Student: What is the target, and where does the binder sit?

Tutor: It is an acyl-CoA thioesterase from Cyanophyceae, possibly just one domain. The site spans an exposed strand edge and a neighboring helix. All structures and effects here are computed, and none has experimental confirmation.

Student: The target sequence is: MKKENCVKNENFLVCVHTDSIPLRPNDFDWSLQLNNSVFLELLETGRWNWCLANNMDLRYHHLVGVVVRIEIDYIKPVYWDPLASLQVSTELEKIEKYSLYLQQTIEDICGVVIAKAKLRLALFDKERRTPVAINLEELQQLGTK

The starting minibinder, our first reference, is: HRDDDDDEYRRTFRVTVDLGGETYPLEVEIIADDDGRFKRVSVRAIGFAFDADRVAIELLRKLRN

Backbone model:
Amino acid sequence: MKKENCVKNENFLVCVHTDSIPLRPNDFDWSLQLNNSVFLELLETGRWNWCLANNMDLRYHHLVGVVVRIEIDYIKPVYWDPLASLQVSTELEKIEKYSLYLQQTIEDICGVVIAKAKLRLALFDKERRTPVAINLEELQQLGTK
Amino acid sequence: HRDDDDDEYRRTFRVTVDLGGETYPLEVEIIADDDGRFKRVSVRAIGFAFDADRVAIELLRKLRN
Repeated sequence: MKKENCVKNENFLVCVHTDSIPLRPNDFDWSLQLNNSVFLELLETGRWNWCLANNMDLRYHHLVGVVVRIEIDYIKPVYWDPLASLQVSTELEKIEKYSLYLQQTIEDICGVVIAKAKLRLALFDKERRTPVAINLEELQQLGTK
Repeated sequence: HRDDDDDEYRRTFRVTVDLGGETYPLEVEIIADDDGRFKRVSVRAIGFAFDADRVAIELLRKLRN
């Protein structure tokens, strides 16, 4: 998909977000390769930043987003480099009544694909303990207020 | 990208994780090559009470190479 893609419905606009995230020595194992778990941590950071960039900061509300399924493809290993940063892109794939589908890509500084992930997220009301139908306009209104 | 179809090992299993005194089942699929490198990991939470992402991170930390 294109690097500047946005999804627009009648009253909302949600765009791809890309982060450059520096790597830490603790992110690597003794063989100097990036730990498999760190890939998921980078993706998580990307999703938080994607939410913030699209005005969906729900930290202070009764709603919580949860990842109900994640599938990650490990395409290329990453070797330790003191100046290493990876680019994490997050974009909306599609919306269903109770599910938000995201695609994420991790690339090196040269644009080489390192990993790809597909995620299914649900939104829950913590007080009622029930799933909530996905409405991006409402989420963006809550996030900006 | 390489075609690794013939050199894949697939394992599918359920893992039960204890979080906050409650037990949560996960359905996990791992595909790896002959060298033990992970090619794909899929984790699916059963139930809406926990975040599969956080559980997957903890699981992969225990499975690190």

How do they meet?

Tutor: The binder's third strand pairs with the target's backbone from Val68 to Tyr74, while its helix lies against target residues Asn36 to Arg47.

Student: How would the binder mutation p.Arg44Lys change the interaction?

Tutor: It likely wouldn't change it. Lysine rests against target Arg69 as arginine does, keeping a positive charge beside a positive charge.

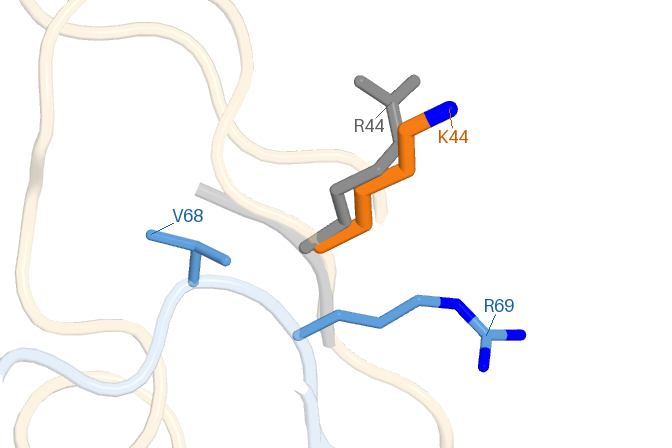
Binder p.Arg44Lys near target Val68 and Arg69, with the old side chain gray, the new one orange and target residues blue. Dashes in these pictures mark polar contacts in a single prediction; the text follows the consensus of the predictions, so the two can differ.

Student: Could p.Phe38Asp, p.Asp51Phe and p.Ala56Gln together give a tighter hold?

Tutor: No, a far looser hold is predicted. In the reference, binder Phe38 touches target Asn36 and Tyr74, Asp51 hydrogen-bonds to the target's Val67 backbone, and Ala56 grazes target Leu40 and Ile70. The variant cannot be placed reliably, so no single mutation can be blamed.

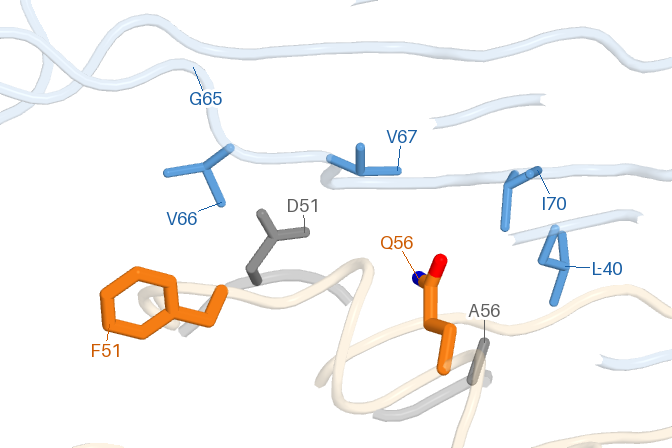
Binder p.Asp51Phe and p.Ala56Gln near target Leu40, Val66, Val67 and Ile70.

Student: Say what p.Val43Arg does to the interaction.

Tutor: It loosens the predicted interaction greatly, leaving no dependable binding arrangement. Binder Val43 shares a backbone hydrogen bond with target Ile70. A long, charged side chain probably fits badly in these hydrophobic surroundings.

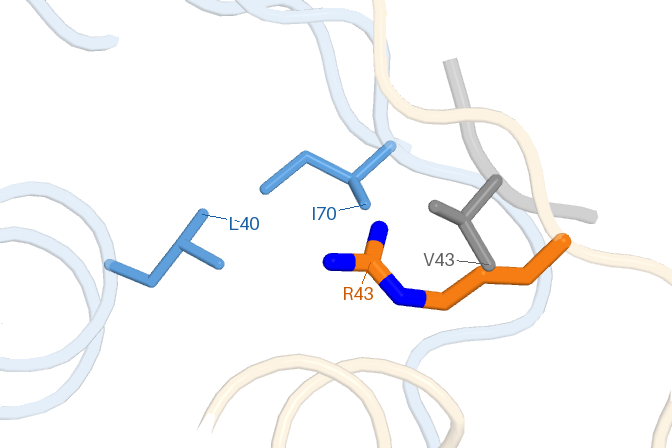
Binder p.Val43Arg near target Leu40 and Ile70.

Student: Is the effect of p.Lys39Arg on affinity positive, negative, or null?

Tutor: Null, as predicted. Binder position 39 holds target Tyr74 through its backbone, which either residue can do.

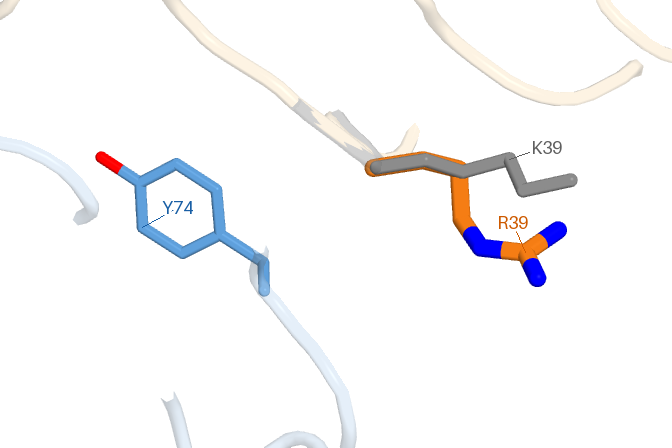
Binder p.Lys39Arg beside target Tyr74.

Student: How would p.Ala45Gln, p.Asp51Asn and p.Ile57Leu change the interaction?

Tutor: They would weaken it, by prediction. Binder Ala45 and Asp51 hydrogen-bond to the target backbone at Val68 and Val67, and Ile57 lies against target Leu40 and Glu41. The variant's placement is too uncertain to show which contact suffers.

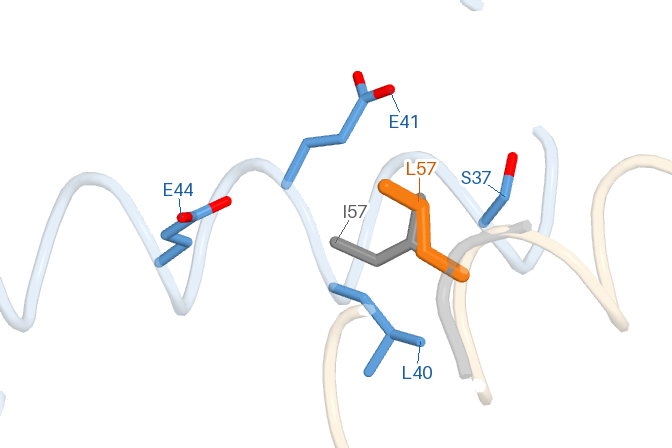
Binder p.Ile57Leu near target Ser37, Leu40, Glu41 and Glu44.

Student: Could p.Val41Ser, p.Asp51Glu and p.Arg61Gln tighten the hold?

Tutor: No, the computed hold is much looser, with no trustworthy placement. Serine gives up the hydrophobic surface that binder Val41 sets against target Tyr74, glutamate lengthens the side chain reaching target Val67, and glutamine cannot keep Arg61's salt bridge to target Glu41. Any of these could contribute.

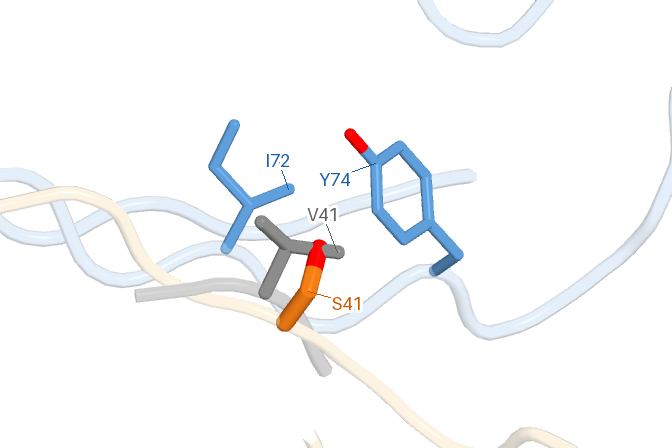
Binder p.Val41Ser near target Ile72 and Tyr74.

Student: Say what p.Phe38Leu, p.Arg44Glu and p.Phe50Leu do.

Tutor: They tighten the predicted interaction, and this variant becomes the reference. Binder Glu44 forms salt bridges with target Arg69 and Arg120, replacing like charges with opposite ones. Leu38 keeps the contacts with target Asn36 and Tyr74, and position 50 still only brushes target Val66 and Val67. The charge reversal is the likeliest cause, though it is not tested alone.

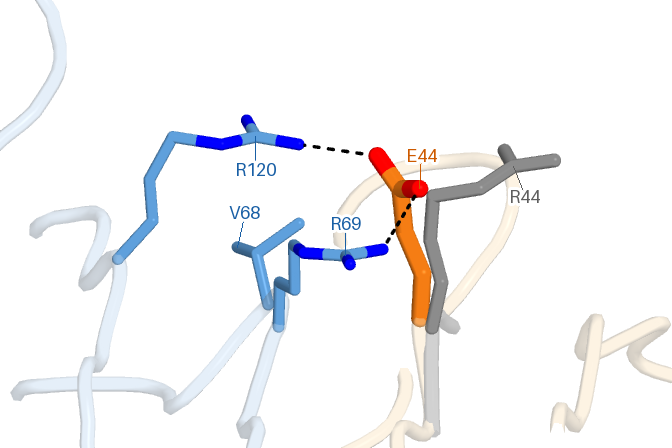
Binder p.Arg44Glu near target Val68, Arg69 and Arg120.

Student: Is the effect of p.Arg61His on affinity positive, negative, or null?

Tutor: Negative, in the prediction. Binder Arg61 forms a salt bridge with target Glu41, whereas the shorter, mostly neutral histidine just touches target Ser37. That suggests reach and charge matter here.

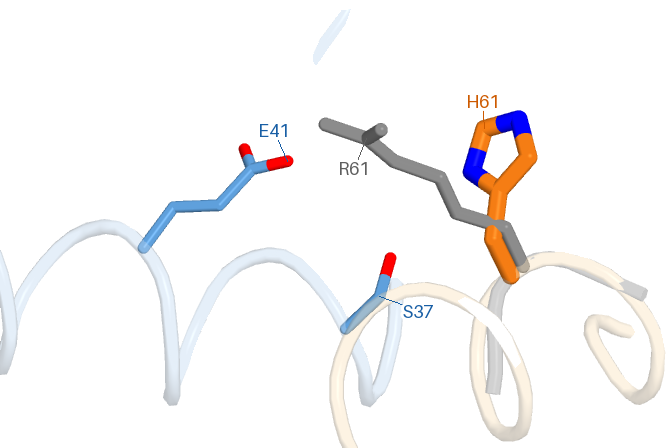
Binder p.Arg61His near target Ser37 and Glu41.

Student: How would p.Ser42Gln, p.Asp51Tyr and p.Asn65Leu change the interaction?

Tutor: They are expected to weaken it. Binder Gln42 adds a hydrogen bond to target Arg69, but Tyr51 trades aspartate's bond to the target's Val67 backbone for contact with Val66. Binder position 65 leaves target Asn35, and Leu60 loses target Leu40. The losses seem to outweigh the new bond.

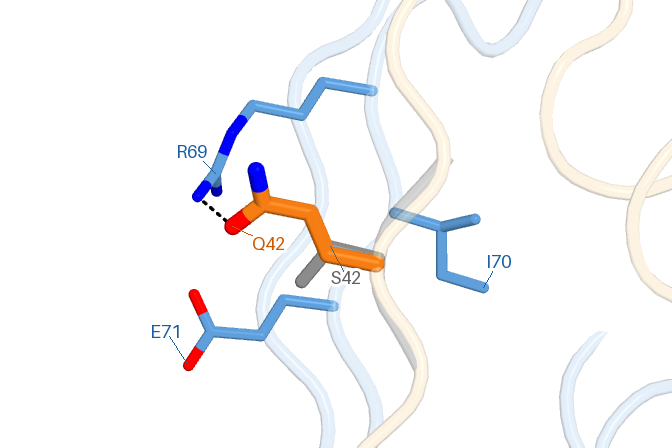
Binder p.Ser42Gln near target Arg69, Ile70 and Glu71.

Student: Could p.Asp53Ser give a tighter hold?

Tutor: Yes, a tighter hold is predicted, and this is the new reference. Binder Asp53 has a salt bridge with target Arg47 but also sits near the target's negative Glu44. Serine hydrogen-bonds to Arg47 and still touches target Val67, so it probably keeps a useful partner while shedding the repulsion.

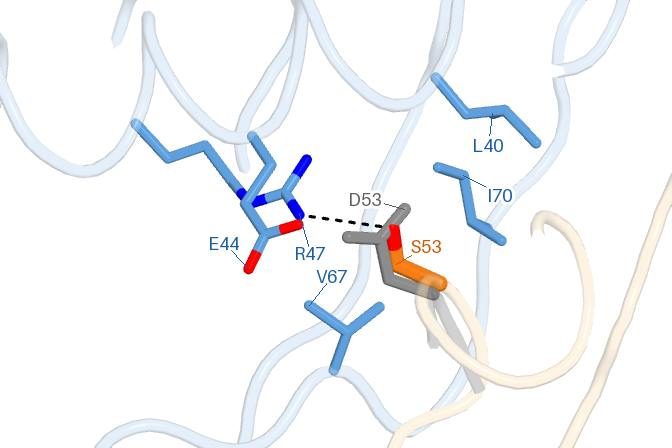
Binder p.Asp53Ser among target Leu40, Glu44, Arg47, Val67 and Ile70.

Student: Say what p.Ala45Pro, p.Phe48Arg and p.Ser53Asn do.

Tutor: They loosen the modelled interaction. Proline has no amide hydrogen, and binder position 45 loses its backbone bond to target Val68. Arg48 abandons phenylalanine's hydrophobic contacts with target Val68, Ala122, Phe124 and Pro131. Binder Asn53 bonds to target Glu44 instead of Arg47. Their separate costs are unknown.

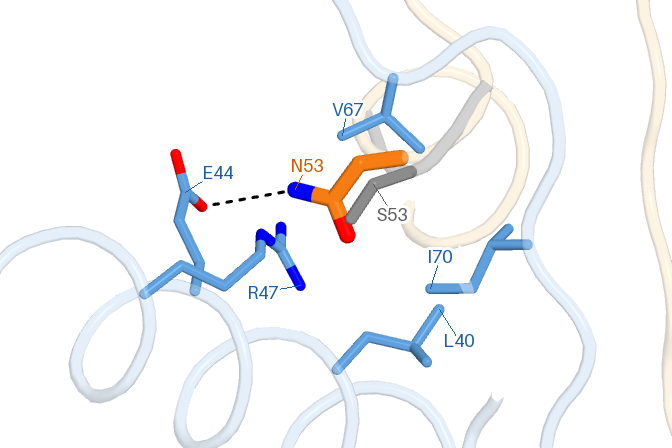
Binder p.Ser53Asn among target Leu40, Glu44, Arg47, Val67 and Ile70.

Student: Is the effect of p.Arg14Ile on affinity positive, negative, or null?

Tutor: Positive, as computed, so it joins the reference. Neither residue at this position, in the binder's first strand, makes lasting contact with the target. Binder Ser53 gains target Ile70 while Ala52 loses target Arg69, which hardly explains the result. Isoleucine suits strands and may steady the fold.

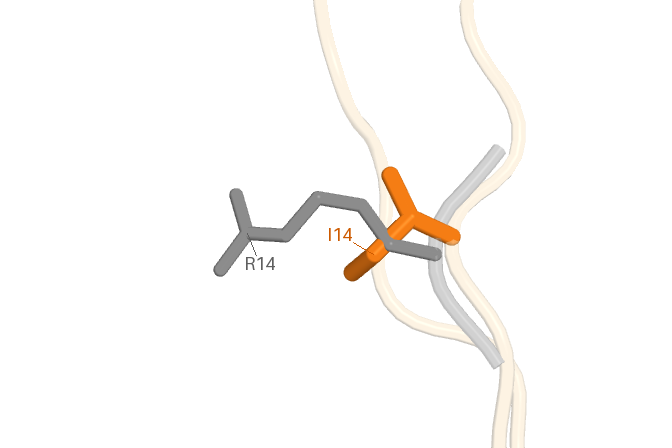
Binder p.Arg14Ile, with no target residue close enough to draw.

Student: How would p.Ala49Phe and p.Leu50Tyr change the interaction?

Tutor: They are predicted to strengthen it, and both are carried forward. Where binder Ala49 has no stable contact, phenylalanine covers target Ala122, Phe124 and Pro131. Tyr50 only skims target Val66 to Val68. Meanwhile binder Phe48 loses target Phe124, and Asp51 loses target Val67. The new ring on that hydrophobic patch plausibly drives the gain, but the mutations come as a pair.

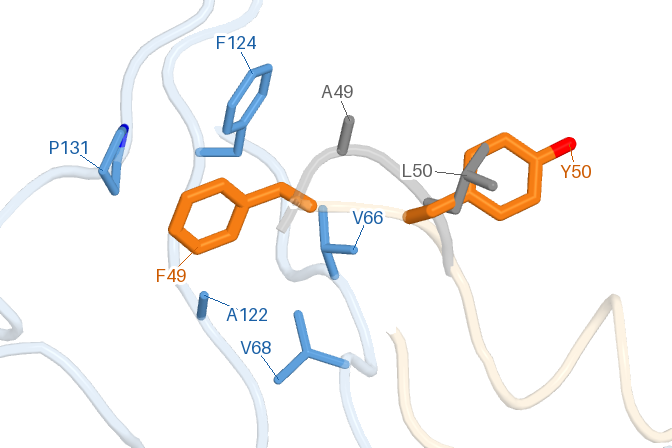
Binder p.Ala49Phe and p.Leu50Tyr near target Val66, Val68, Ala122, Phe124 and Pro131.

Student: Could p.Val41Ile, p.Ser42Ala and p.Asn65Gln tighten the hold?

Tutor: No, the predicted hold stays similar, and the reference stands. Binder Ile41 keeps the backbone bond to target Ile72 but loses contact with Tyr74. Ala42 touches target Glu71 as serine does, and binder position 65 stays free. A new hydrogen bond from binder Arg64 to target Asn35 may offset the loss.

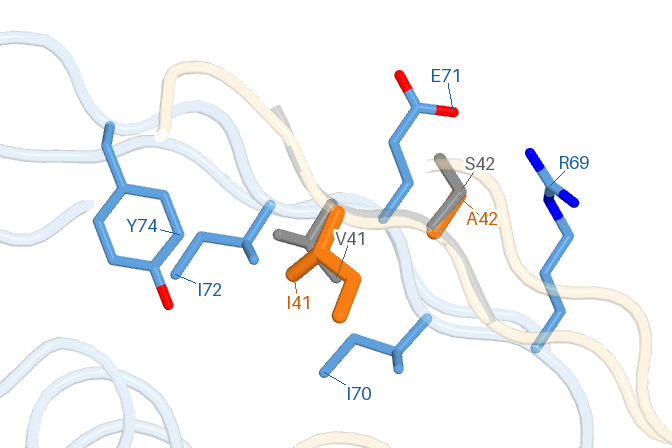
Binder p.Val41Ile and p.Ser42Ala along target Arg69 to Ile72 and Tyr74.

Student: Say what p.Leu38Ala does.

Tutor: It loosens the computed interaction. Leucine in this binder loop spans target Asn36 and Tyr74, while alanine reaches only Tyr74, apparently too small to fill the space.

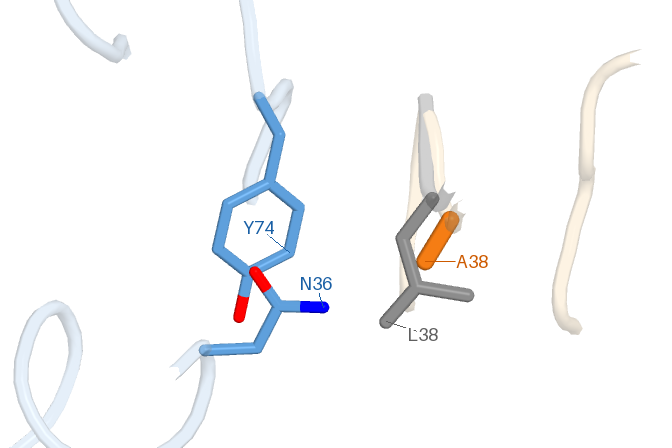
Binder p.Leu38Ala near target Asn36 and Tyr74.

Student: Is the effect of p.Leu38Phe, p.Val41Ile and p.Ala45Ile on affinity positive, negative, or null?

Tutor: Strongly negative, in the prediction. The strand's backbone bonds survive, but binder Phe38 misses target Asn36, and Phe49 loses target Ala122 and Pro131 as Phe48 moves onto the patch. Phe38 and Ile41 each appear in earlier designs that fare reasonably, so bulk at position 45 is a suspect, though unproven.

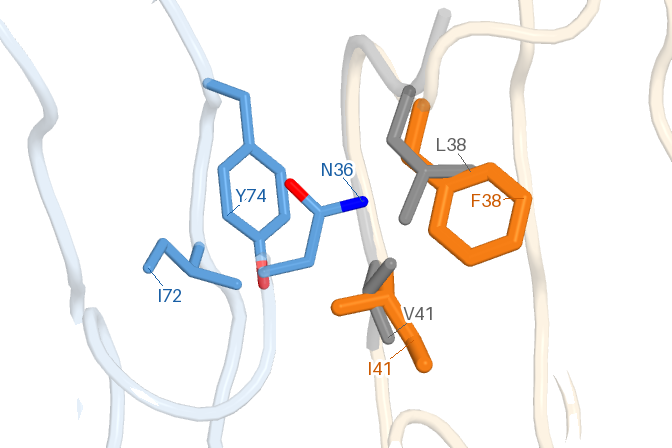
Binder p.Val41Ile and p.Leu38Phe near target Asn36, Ile72 and Tyr74.

Student: How would p.Glu58Ala change the interaction?

Tutor: It likely wouldn't change the predicted binding. Neither residue at this position in the binder's helix engages the target consistently.

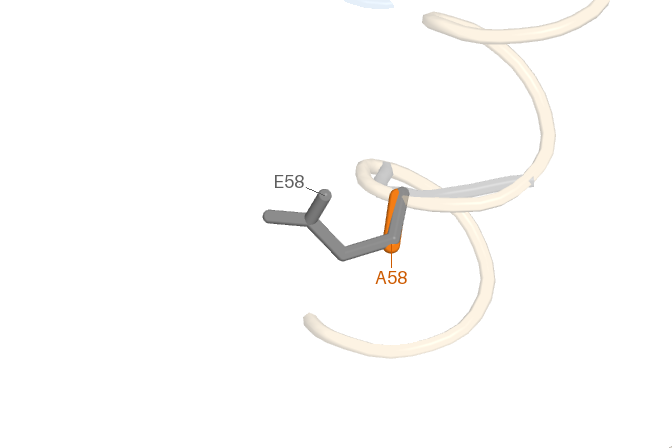
Binder p.Glu58Ala, with no target residue near enough to draw.

Student: Could p.Ser42Thr give a tighter hold?

Tutor: No, a looser hold is predicted. Both residues touch target Glu71. Elsewhere, binder Ser53 loses target Ile70, while binder Phe49 and Asp51 gain contacts with target Val68 and Val67. These shifts give no clear explanation.

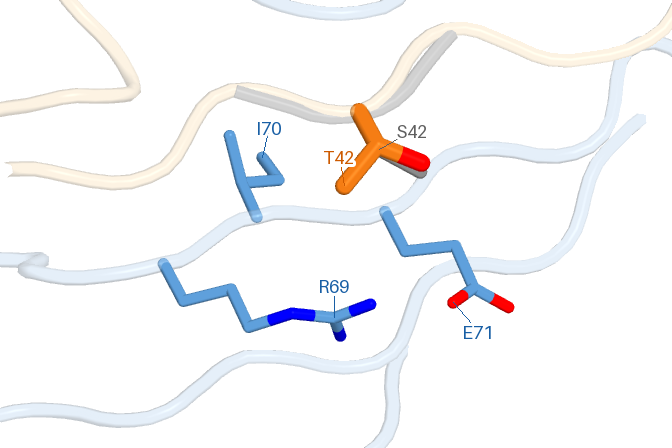
Binder p.Ser42Thr near target Arg69, Ile70 and Glu71.

Student: Which design comes out best?

Tutor: The one carrying p.Arg14Ile, p.Phe38Leu, p.Arg44Glu, p.Ala49Phe, p.Phe50Tyr and p.Asp53Ser relative to the start. Its predicted binding is far better, and its interface is modelled with confidence.

Its sequence is: HRDDDDDEYRRTFIVTVDLGGETYPLEVEIIADDDGRLKRVSVEAIGFFYDASRVAIELLRKLRN

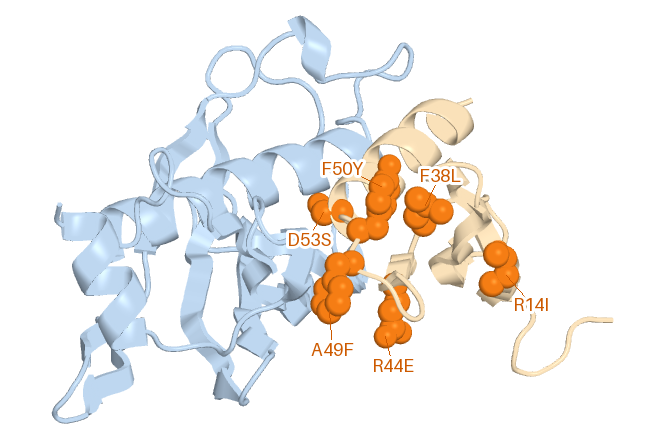
The final complex, with the target pale blue, the binder pale orange and side chains that differ from the start as orange spheres.

Student: So what does this target want from a binder?

Tutor: The predictions favor a strand whose positions 39, 41, 43 and 45 pair with the target's backbone, with valine at 41 and 43 and alanine at 45. They favor matched charges: binder Arg40 with target Glu71 and Asp73, binder Glu44 with target Arg69 and Arg120, and binder Arg54 and Arg61 with target Glu44 and Glu41. Position 53 does best small, polar and neutral.

The favored hydrophobic contacts are binder Leu38 at target Asn36 and Tyr74, an aromatic ring on the target's Phe124 patch, and binder Ile57 and Leu60 against the target helix. Away from the interface, isoleucine is preferred at binder position 14.

Among single mutations, the predictions disfavor arginine at binder position 43, alanine at 38, threonine at 42 and histidine at 61. Replacing binder Ala45 also calls for caution, although that evidence comes only from combined mutations.